Q: What chemical problem does this site pose for a nanobody? The target is a (2Fe-2S) ferredoxin domain-containing protein from Variovorax, and its sequence is: MSHSPPLVEIKLSGVVLVCGDCEERSDGPTKLKAKQVRKELKRDLVHVPGRLRVVQSTCLGLCPKKAMALVAVAGGHAPVAAEVCRDDDVADFAKALSRSIR
The starting nanobody is: QVQLVESGGGSVQAGGSLRLSCAASGSTLSTYYMAWFRQAPGKGREGVAVIARSGNYFDAVKGRFTISQDNAKNTLYLQMNSLKPEDTAMYYCAAAKKSGKGRFYGLEEGYDYWGQGTQVTVSS

Backbone model:
Amino acid sequence: MSHSPPLVEIKLSGVVLVCGDCEERSDGPTKLKAKQVRKELKRDLVHVPGRLRVVQSTCLGLCPKKAMALVAVAGGHAPVAAEVCRDDDVADFAKALSRSIR
Amino acid sequence: QVQLVESGGGSVQAGGSLRLSCAASGSTLSTYYMAWFRQAPGKGREGVAVIARSGNYFDAVKGRFTISQDNAKNTLYLQMNSLKPEDTAMYYCAAAKKSGKGRFYGLEEGYDYWGQGTQVTVSS
């Protein structure tokens, strides 16, 4: 029995992972929720060449105190990460990431 | 305001080692998140090592570089082993205040203070 390969070609430049487990920690972020952070990142990254998919993940291994972990992985670039505490940090990360990927 | 001065760069053959130093003045290093970056000709700055609570470091050097900090000497170090020609770059020490803001890894925009750099040249 033969199957088609499960792989398909997609036009992704990379992904941004937003830790969903961080807001469940007792020492996690106090001002941020994963849903709001993903919504802001999608808005802020809309102009990046190609496509960055913003998704929620489980634990990313950073476990930052009073902060939420973000990780970005894009083809041809080293992974980058952030520990964000407030909305300004999320916006600053999106701006820096956009510049780095270009 | 912290001032950072890198030293220890130079020319070395592939497979060799170098130890870079970053002397800080004007402020105590322990109040900053510290990192090393590098920039090869025609490329952007890229992160090569950070001091982080989680122990994270950048994959580009795959465990060949070790970052350390001596608070008594107010100095940051980068031990560079198994050097390769592609490690040829200007190496920069960078700092960000520990201010309750978020923290960035591997992005130069996360750091407010920079040294002038020290050149590392690795010949085959």

A: The site mixes greasy and charged surface. Val80, Ala81 and Ala82 of the target lie on a strand, beside a helix carrying Phe93 and Ala96. Acidic Glu83, Asp89 and Asp92 sit close by, as does basic Arg99. A binder has to cover the nonpolar part without leaving the charges unanswered. The starting nanobody uses mainly CDR3 for this, with help from CDR2. All structures and effects discussed here are computed from modelled interfaces, not measured by experiment.

Q: Start with p.Phe104Ser. In CDR3, Phe104 lies against the target's Ala82, Asp92 and Phe93. What does serine do there?

A: The mutant is predicted to weaken binding, so the starting design remains the current lead. Ser104 only grazes Ala81, Ala82 and Phe93. The backbones of the binder's Arg53 and Ser54 gain hydrogen bonds to Glu83, while Tyr105 loses its contact with Leu62. Probably serine is too small and polar to replace a greasy side chain here.

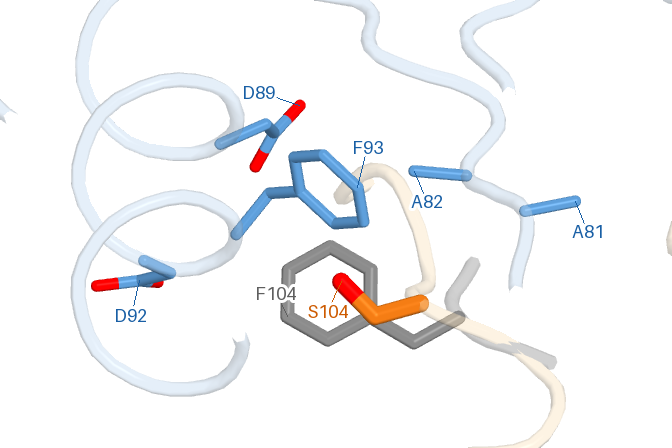
Close-up of p.Phe104Ser, with the old side chain in gray, the new one in orange and target residues, including Ala82, Asp92 and Phe93, in blue. Throughout, dashed lines are the polar contacts of just the one model drawn; only those that persist from model to model count as bonds in the text.

Q: Now p.Leu107Trp, also in CDR3. Leu107 nestles against the target's Val80, Phe93 and Ala96. Does a larger aromatic group suit that spot?

A: The swap is predicted to weaken binding strongly, and leucine stays. The model finds no reliable placement for Trp107, so there are no new contacts to interpret. Tryptophan's bulk may simply be too much for the space leucine fills.

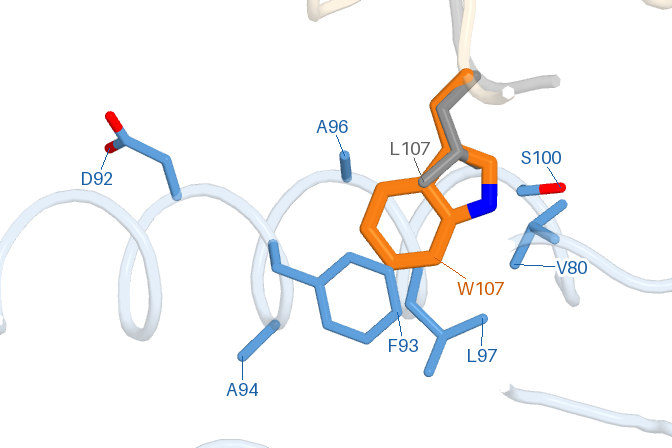
Close-up of p.Leu107Trp, laid onto the earlier design's pose, near the target's Val80, Phe93 and Ala96.

Q: Next is p.Asn56Lys in CDR2. Asn56 has no steady contact with the target. What changes with lysine?

A: This mutant is predicted to strengthen binding and becomes the current lead. Yet Lys56 makes only a marginal contact with the target's Gly61, and the binder's Tyr105 no longer rests on Leu62. The contacts don't explain the gain.

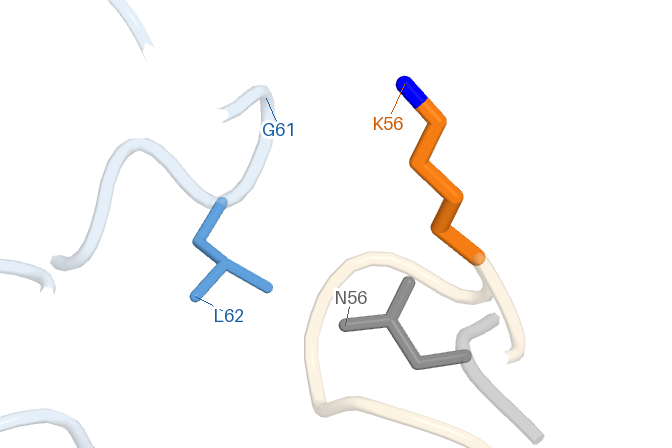
Close-up of p.Asn56Lys near the target's Gly61 and Leu62.

Q: On that lead, take p.Arg53Tyr/p.Phe104Tyr. Arg53, in CDR2, now lies along the target's Glu83 and forms a salt bridge with it. Phe104 still covers Ala82, Asp92 and Phe93. What happens when both become tyrosine?

A: A large loss: the pair is predicted to weaken binding strongly, and the lead is unchanged. Tyr53 still leans on Glu83 but cannot form the salt bridge. Tyr104 keeps all three of Phe104's neighbours, and its side chain adds a hydrogen bond to the backbone of Asp89. Lys56 also reaches Leu62. The lost charge pairing is a plausible cause, but the swaps came together, so neither can be blamed alone.

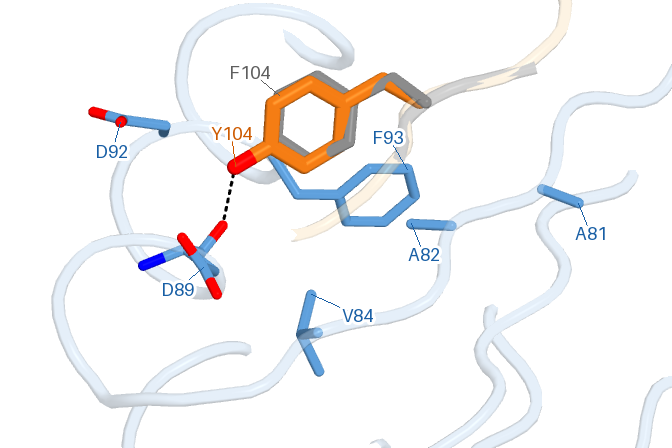
Close-up of p.Phe104Tyr, one of the paired swaps, near the target's Ala82, Asp89, Asp92 and Phe93.

Q: Then p.Arg103Gly in CDR3. Arg103 and the target's Glu83 are joined backbone to backbone. Is the side chain needed?

A: It appears so, because the mutant is predicted to weaken binding strongly and is dropped. Gly103 keeps the backbone hydrogen bonding. Elsewhere, the binder's Arg53 exchanges its salt bridge with Glu83 for a hydrogen bond from its own backbone. A likely reason is the loss of a positive charge beside an acidic residue.

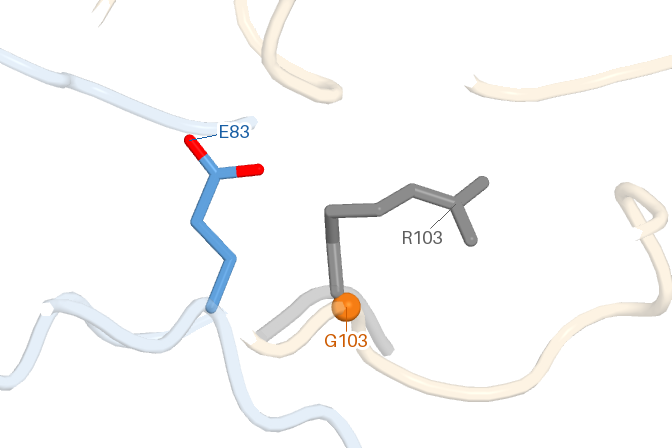
Close-up of p.Arg103Gly beside the target's Glu83.

Q: What about p.Phe58Val/p.Tyr105Ser? Phe58, in CDR2, rests on the target's Ala81. Tyr105, in CDR3, pairs with Ala81 through the backbone, lies against Ala81 and Glu83, and hydrogen-bonds to Glu83.

A: Together they are predicted to weaken binding strongly, so both aromatic residues are kept. Neither Val58 nor Ser105 settles into a trustworthy position in the model. Both replacements are smaller and lack a ring, which may leave the surface poorly covered, but this mutant cannot show which swap matters more.

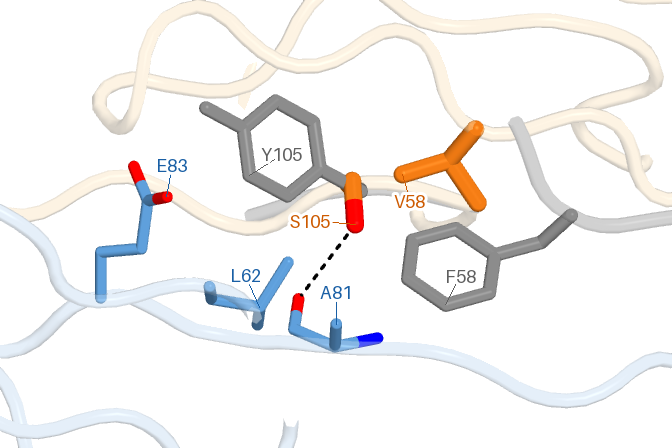
Close-up of p.Phe58Val/p.Tyr105Ser near the target's Leu62, Ala81 and Glu83.

Q: Return to position 104 with p.Phe104Leu. Phe104 still touches the target's Ala82, Asp92 and Phe93. How does leucine compare?

A: It is predicted to strengthen binding, and this mutant is the new current lead. Leu104 touches less of the target, keeping only Phe93, while the binder's Glu108 now lies against Arg99. Leucine stays nonpolar with less bulk, which may suit this spot, though the shorter contact list does not itself explain the improvement.

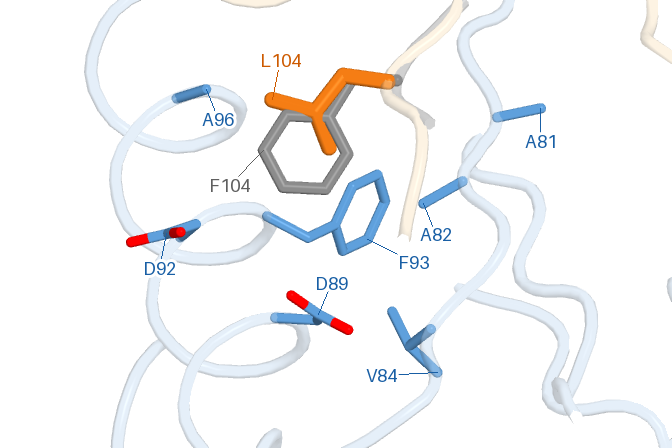
Close-up of p.Phe104Leu near the target's Ala82, Asp92 and Phe93.

Q: With leucine at 104, try p.Lys56Leu. Lys56 still makes only a marginal contact with the target's Gly61. Would a greasy side chain do more?

A: The swap is predicted to weaken binding, so lysine stays in the lead. Leu56 does gain a contact, resting on Leu62, but the binder's Glu108 loses its contact with Arg99. Perhaps lysine's positive charge is worth more here than an added greasy contact.

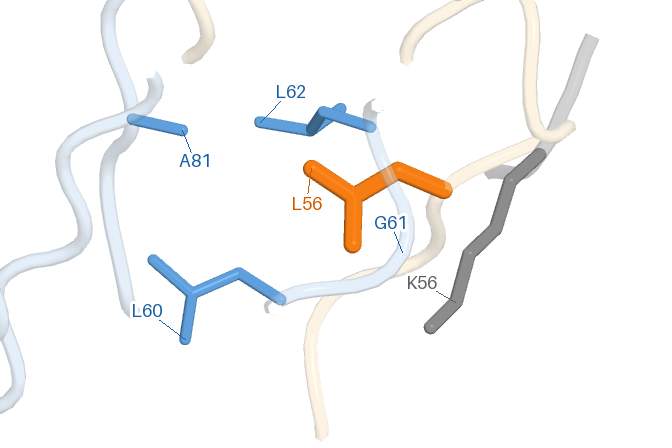
Close-up of p.Lys56Leu near the target's Gly61 and Leu62.

Q: Consider p.Tyr105Arg alone. Tyr105 still combines backbone pairing to the target's Ala81, contact with Ala81 and Glu83, and a hydrogen bond to Glu83. Could arginine serve beside that acid?

A: Opposite charge is not enough: the mutant is predicted to weaken binding strongly, and the lead stands. Arg105 has no dependable placement in the model. Arginine brings charge but lacks tyrosine's aromatic ring and hydroxyl, a likely reason for the loss.

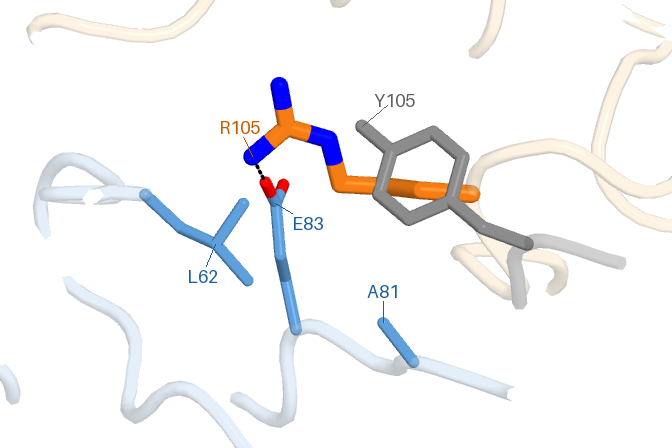
Close-up of p.Tyr105Arg near the target's Leu62, Ala81 and Glu83.

Q: And p.Tyr105Asn, which removes the same set of contacts with Ala81 and Glu83 but offers a small, uncharged polar group?

A: Again it is predicted to weaken binding strongly, and tyrosine remains. The model cannot place Asn105 with confidence either. Asparagine can hydrogen-bond, but it is probably too small to cover what tyrosine covers.

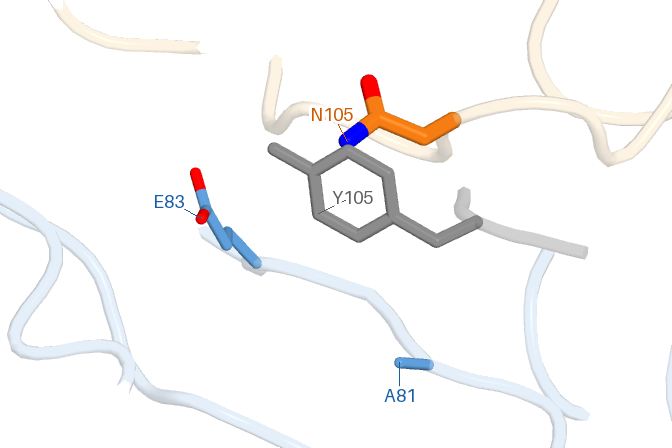
Close-up of p.Tyr105Asn near the target's Ala81 and Glu83.

Q: Now p.Tyr57Arg/p.Asp112Asn, in CDR2 and CDR3. Neither old residue has a steady contact with the target. Can such swaps matter?

A: Yes, the pair is predicted to strengthen binding and both swaps enter the current lead. Neither Arg57 nor Asn112 gains a steady contact, but the binder's Arg103 now also lies against Glu83. Together the swaps make the binder more positive, which may help near the target's acidic residues. Their separate shares are unknown.

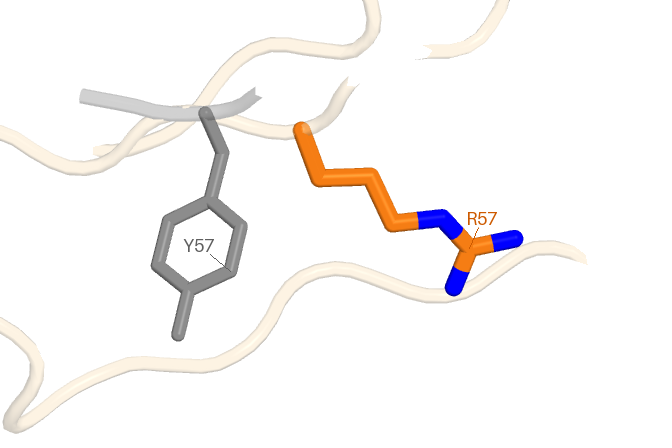
Close-up of p.Tyr57Arg, one of the paired swaps, with no target residue close enough to be drawn.

Q: On this new lead, what of p.Ala52Leu in CDR2? Ala52 just brushes the target's Leu62.

A: Binding is predicted to stay about the same, so the swap is not carried forward. Leu52 brushes Leu62 no more firmly than alanine did, and the binder's Phe58 loses its own contact there. The extra greasy bulk seems to find little new surface to cover.

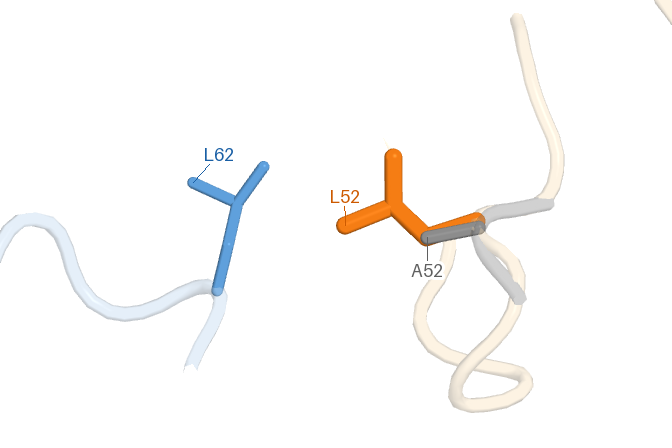
Close-up of p.Ala52Leu near the target's Leu62.

Q: Take p.Arg103Leu. Arg103 now has both its backbone pairing with the target's Glu83 and side-chain contact with it. Can leucine stand in?

A: The mutant is predicted to weaken binding strongly, and arginine is retained. Leu103 keeps the backbone pairing but not the side-chain contact. Several contacts appear elsewhere: the side chain of Arg53 bonds to the backbone of Lys65 and rests on Glu83, and the backbone of Gly102 bonds to Asp89. They do not rescue the prediction, perhaps because leucine offers Glu83 no positive charge.

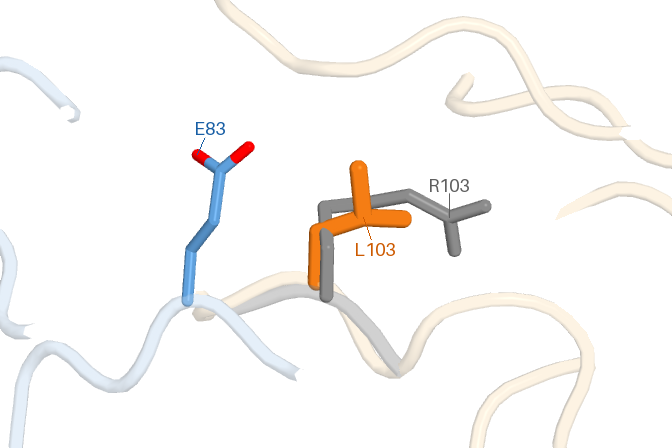
Close-up of p.Arg103Leu beside the target's Glu83.

Q: How about p.Tyr105Phe? It keeps the ring and removes only the hydroxyl from a residue that touches the target's Ala81 and Glu83 and hydrogen-bonds to Glu83.

A: Even this small change is predicted to weaken binding strongly, and the lead keeps tyrosine. Phe105 has no reliable placement in the model. Since only the hydroxyl is gone, its polar contribution beside Glu83 is probably important.

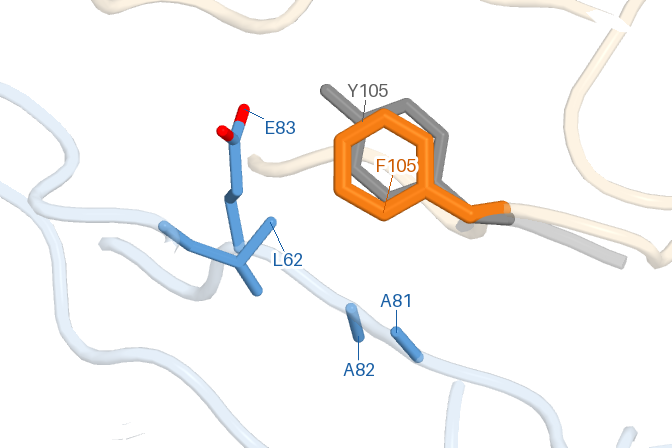
Close-up of p.Tyr105Phe near the target's Leu62, Ala81 and Glu83.

Q: Next, p.Lys101Ile/p.Arg103His, both in CDR3. Lys101 grazes the target's Cys85, while Arg103 pairs with Glu83 by backbone and touches it by side chain.

A: The pair is predicted to weaken binding strongly and is set aside. Ile101 still grazes Cys85, and His103 retains only the backbone pairing. The binder's Arg53 loses its salt bridge with Glu83, and Glu108 its contact with Arg99. Reduced positive charge is a reasonable suspect, since histidine is often neutral, but the two swaps cannot be separated.

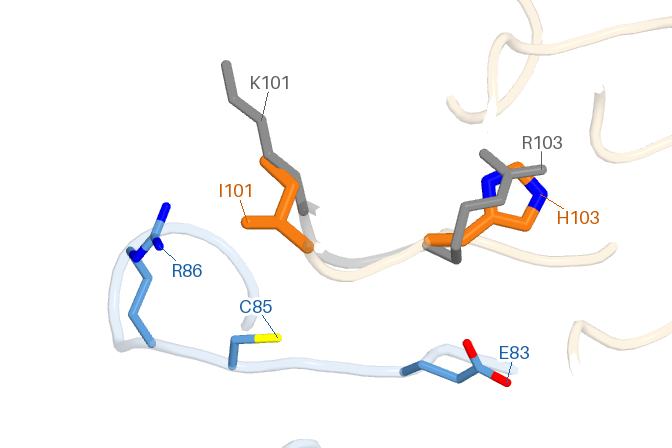
Close-up of p.Lys101Ile/p.Arg103His near the target's Glu83 and Cys85.

Q: And p.Arg103Ile, replacing the same Arg103 contacts with a branched, greasy side chain?

A: This too is predicted to weaken binding strongly, leaving the lead as it was. Ile103 keeps both the backbone pairing and the contact with Glu83, and Gly102 gains a backbone hydrogen bond to Asp89. Glu108, however, loses Arg99. Touching Glu83 is evidently not sufficient in the model; the missing positive charge may be what counts.

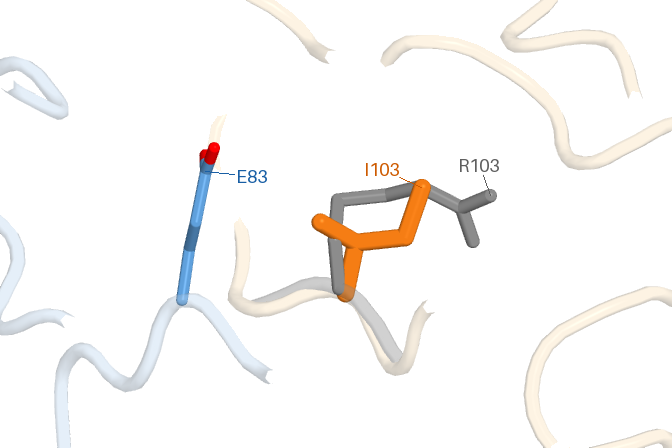
Close-up of p.Arg103Ile beside the target's Glu83.

Q: Which design is best overall, and how does it compare with the start?

A: The best is the lead carrying p.Asn56Lys/p.Tyr57Arg/p.Phe104Leu/p.Asp112Asn, predicted to bind far more strongly than the start. Whether it really binds is unknown. Its sequence is: QVQLVESGGGSVQAGGSLRLSCAASGSTLSTYYMAWFRQAPGKGREGVAVIARSGKRFDAVKGRFTISQDNAKNTLYLQMNSLKPEDTAMYYCAAAKKSGKGRLYGLEEGYNYWGQGTQVTVSS

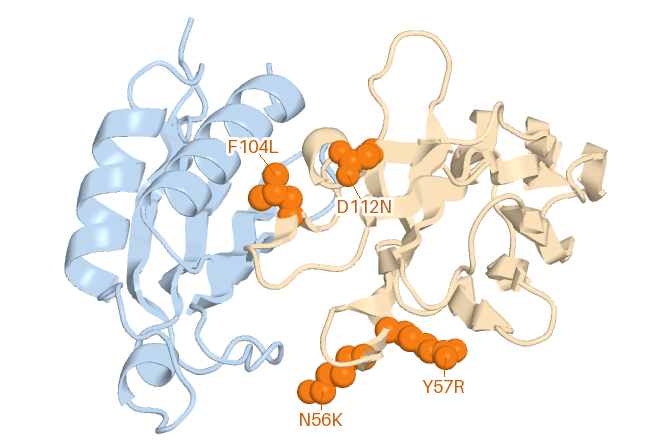
The whole final complex, with the target in pale blue, the binder in pale orange and the side chains that differ from the start as orange spheres.

Q: So what does this target want from a binder?

A: The predictions favor a greasy CDR3 core edged with well-placed charge. At 107, leucine sits against Val80, Phe93 and Ala96 of the target, and tryptophan is best avoided. At 104, leucine is preferred over phenylalanine, and serine is a poor choice; tyrosine was tested only alongside a change at 53, so its own effect is open.

Position 105 wants tyrosine, ring and hydroxyl together: arginine, asparagine and phenylalanine each fail in the model. Position 103 wants arginine beside Glu83. Glycine, leucine and isoleucine all do much worse there despite keeping the backbone pairing, and histidine also fares badly, though only in a paired test.

In CDR2, lysine is favored at 56 over asparagine or leucine. Arg53 forms a salt bridge with Glu83 in the final model and looks worth keeping, but its replacement was never tested alone; the same caution applies to Phe58. Position 52 gains nothing from more bulk. Arg57 and Asn112 help as a pair, without showing which matters. Finally, Glu108 and Glu109 both form salt bridges with Arg99 in the final model, so keeping acidic side chains there is sensible, though neither was varied.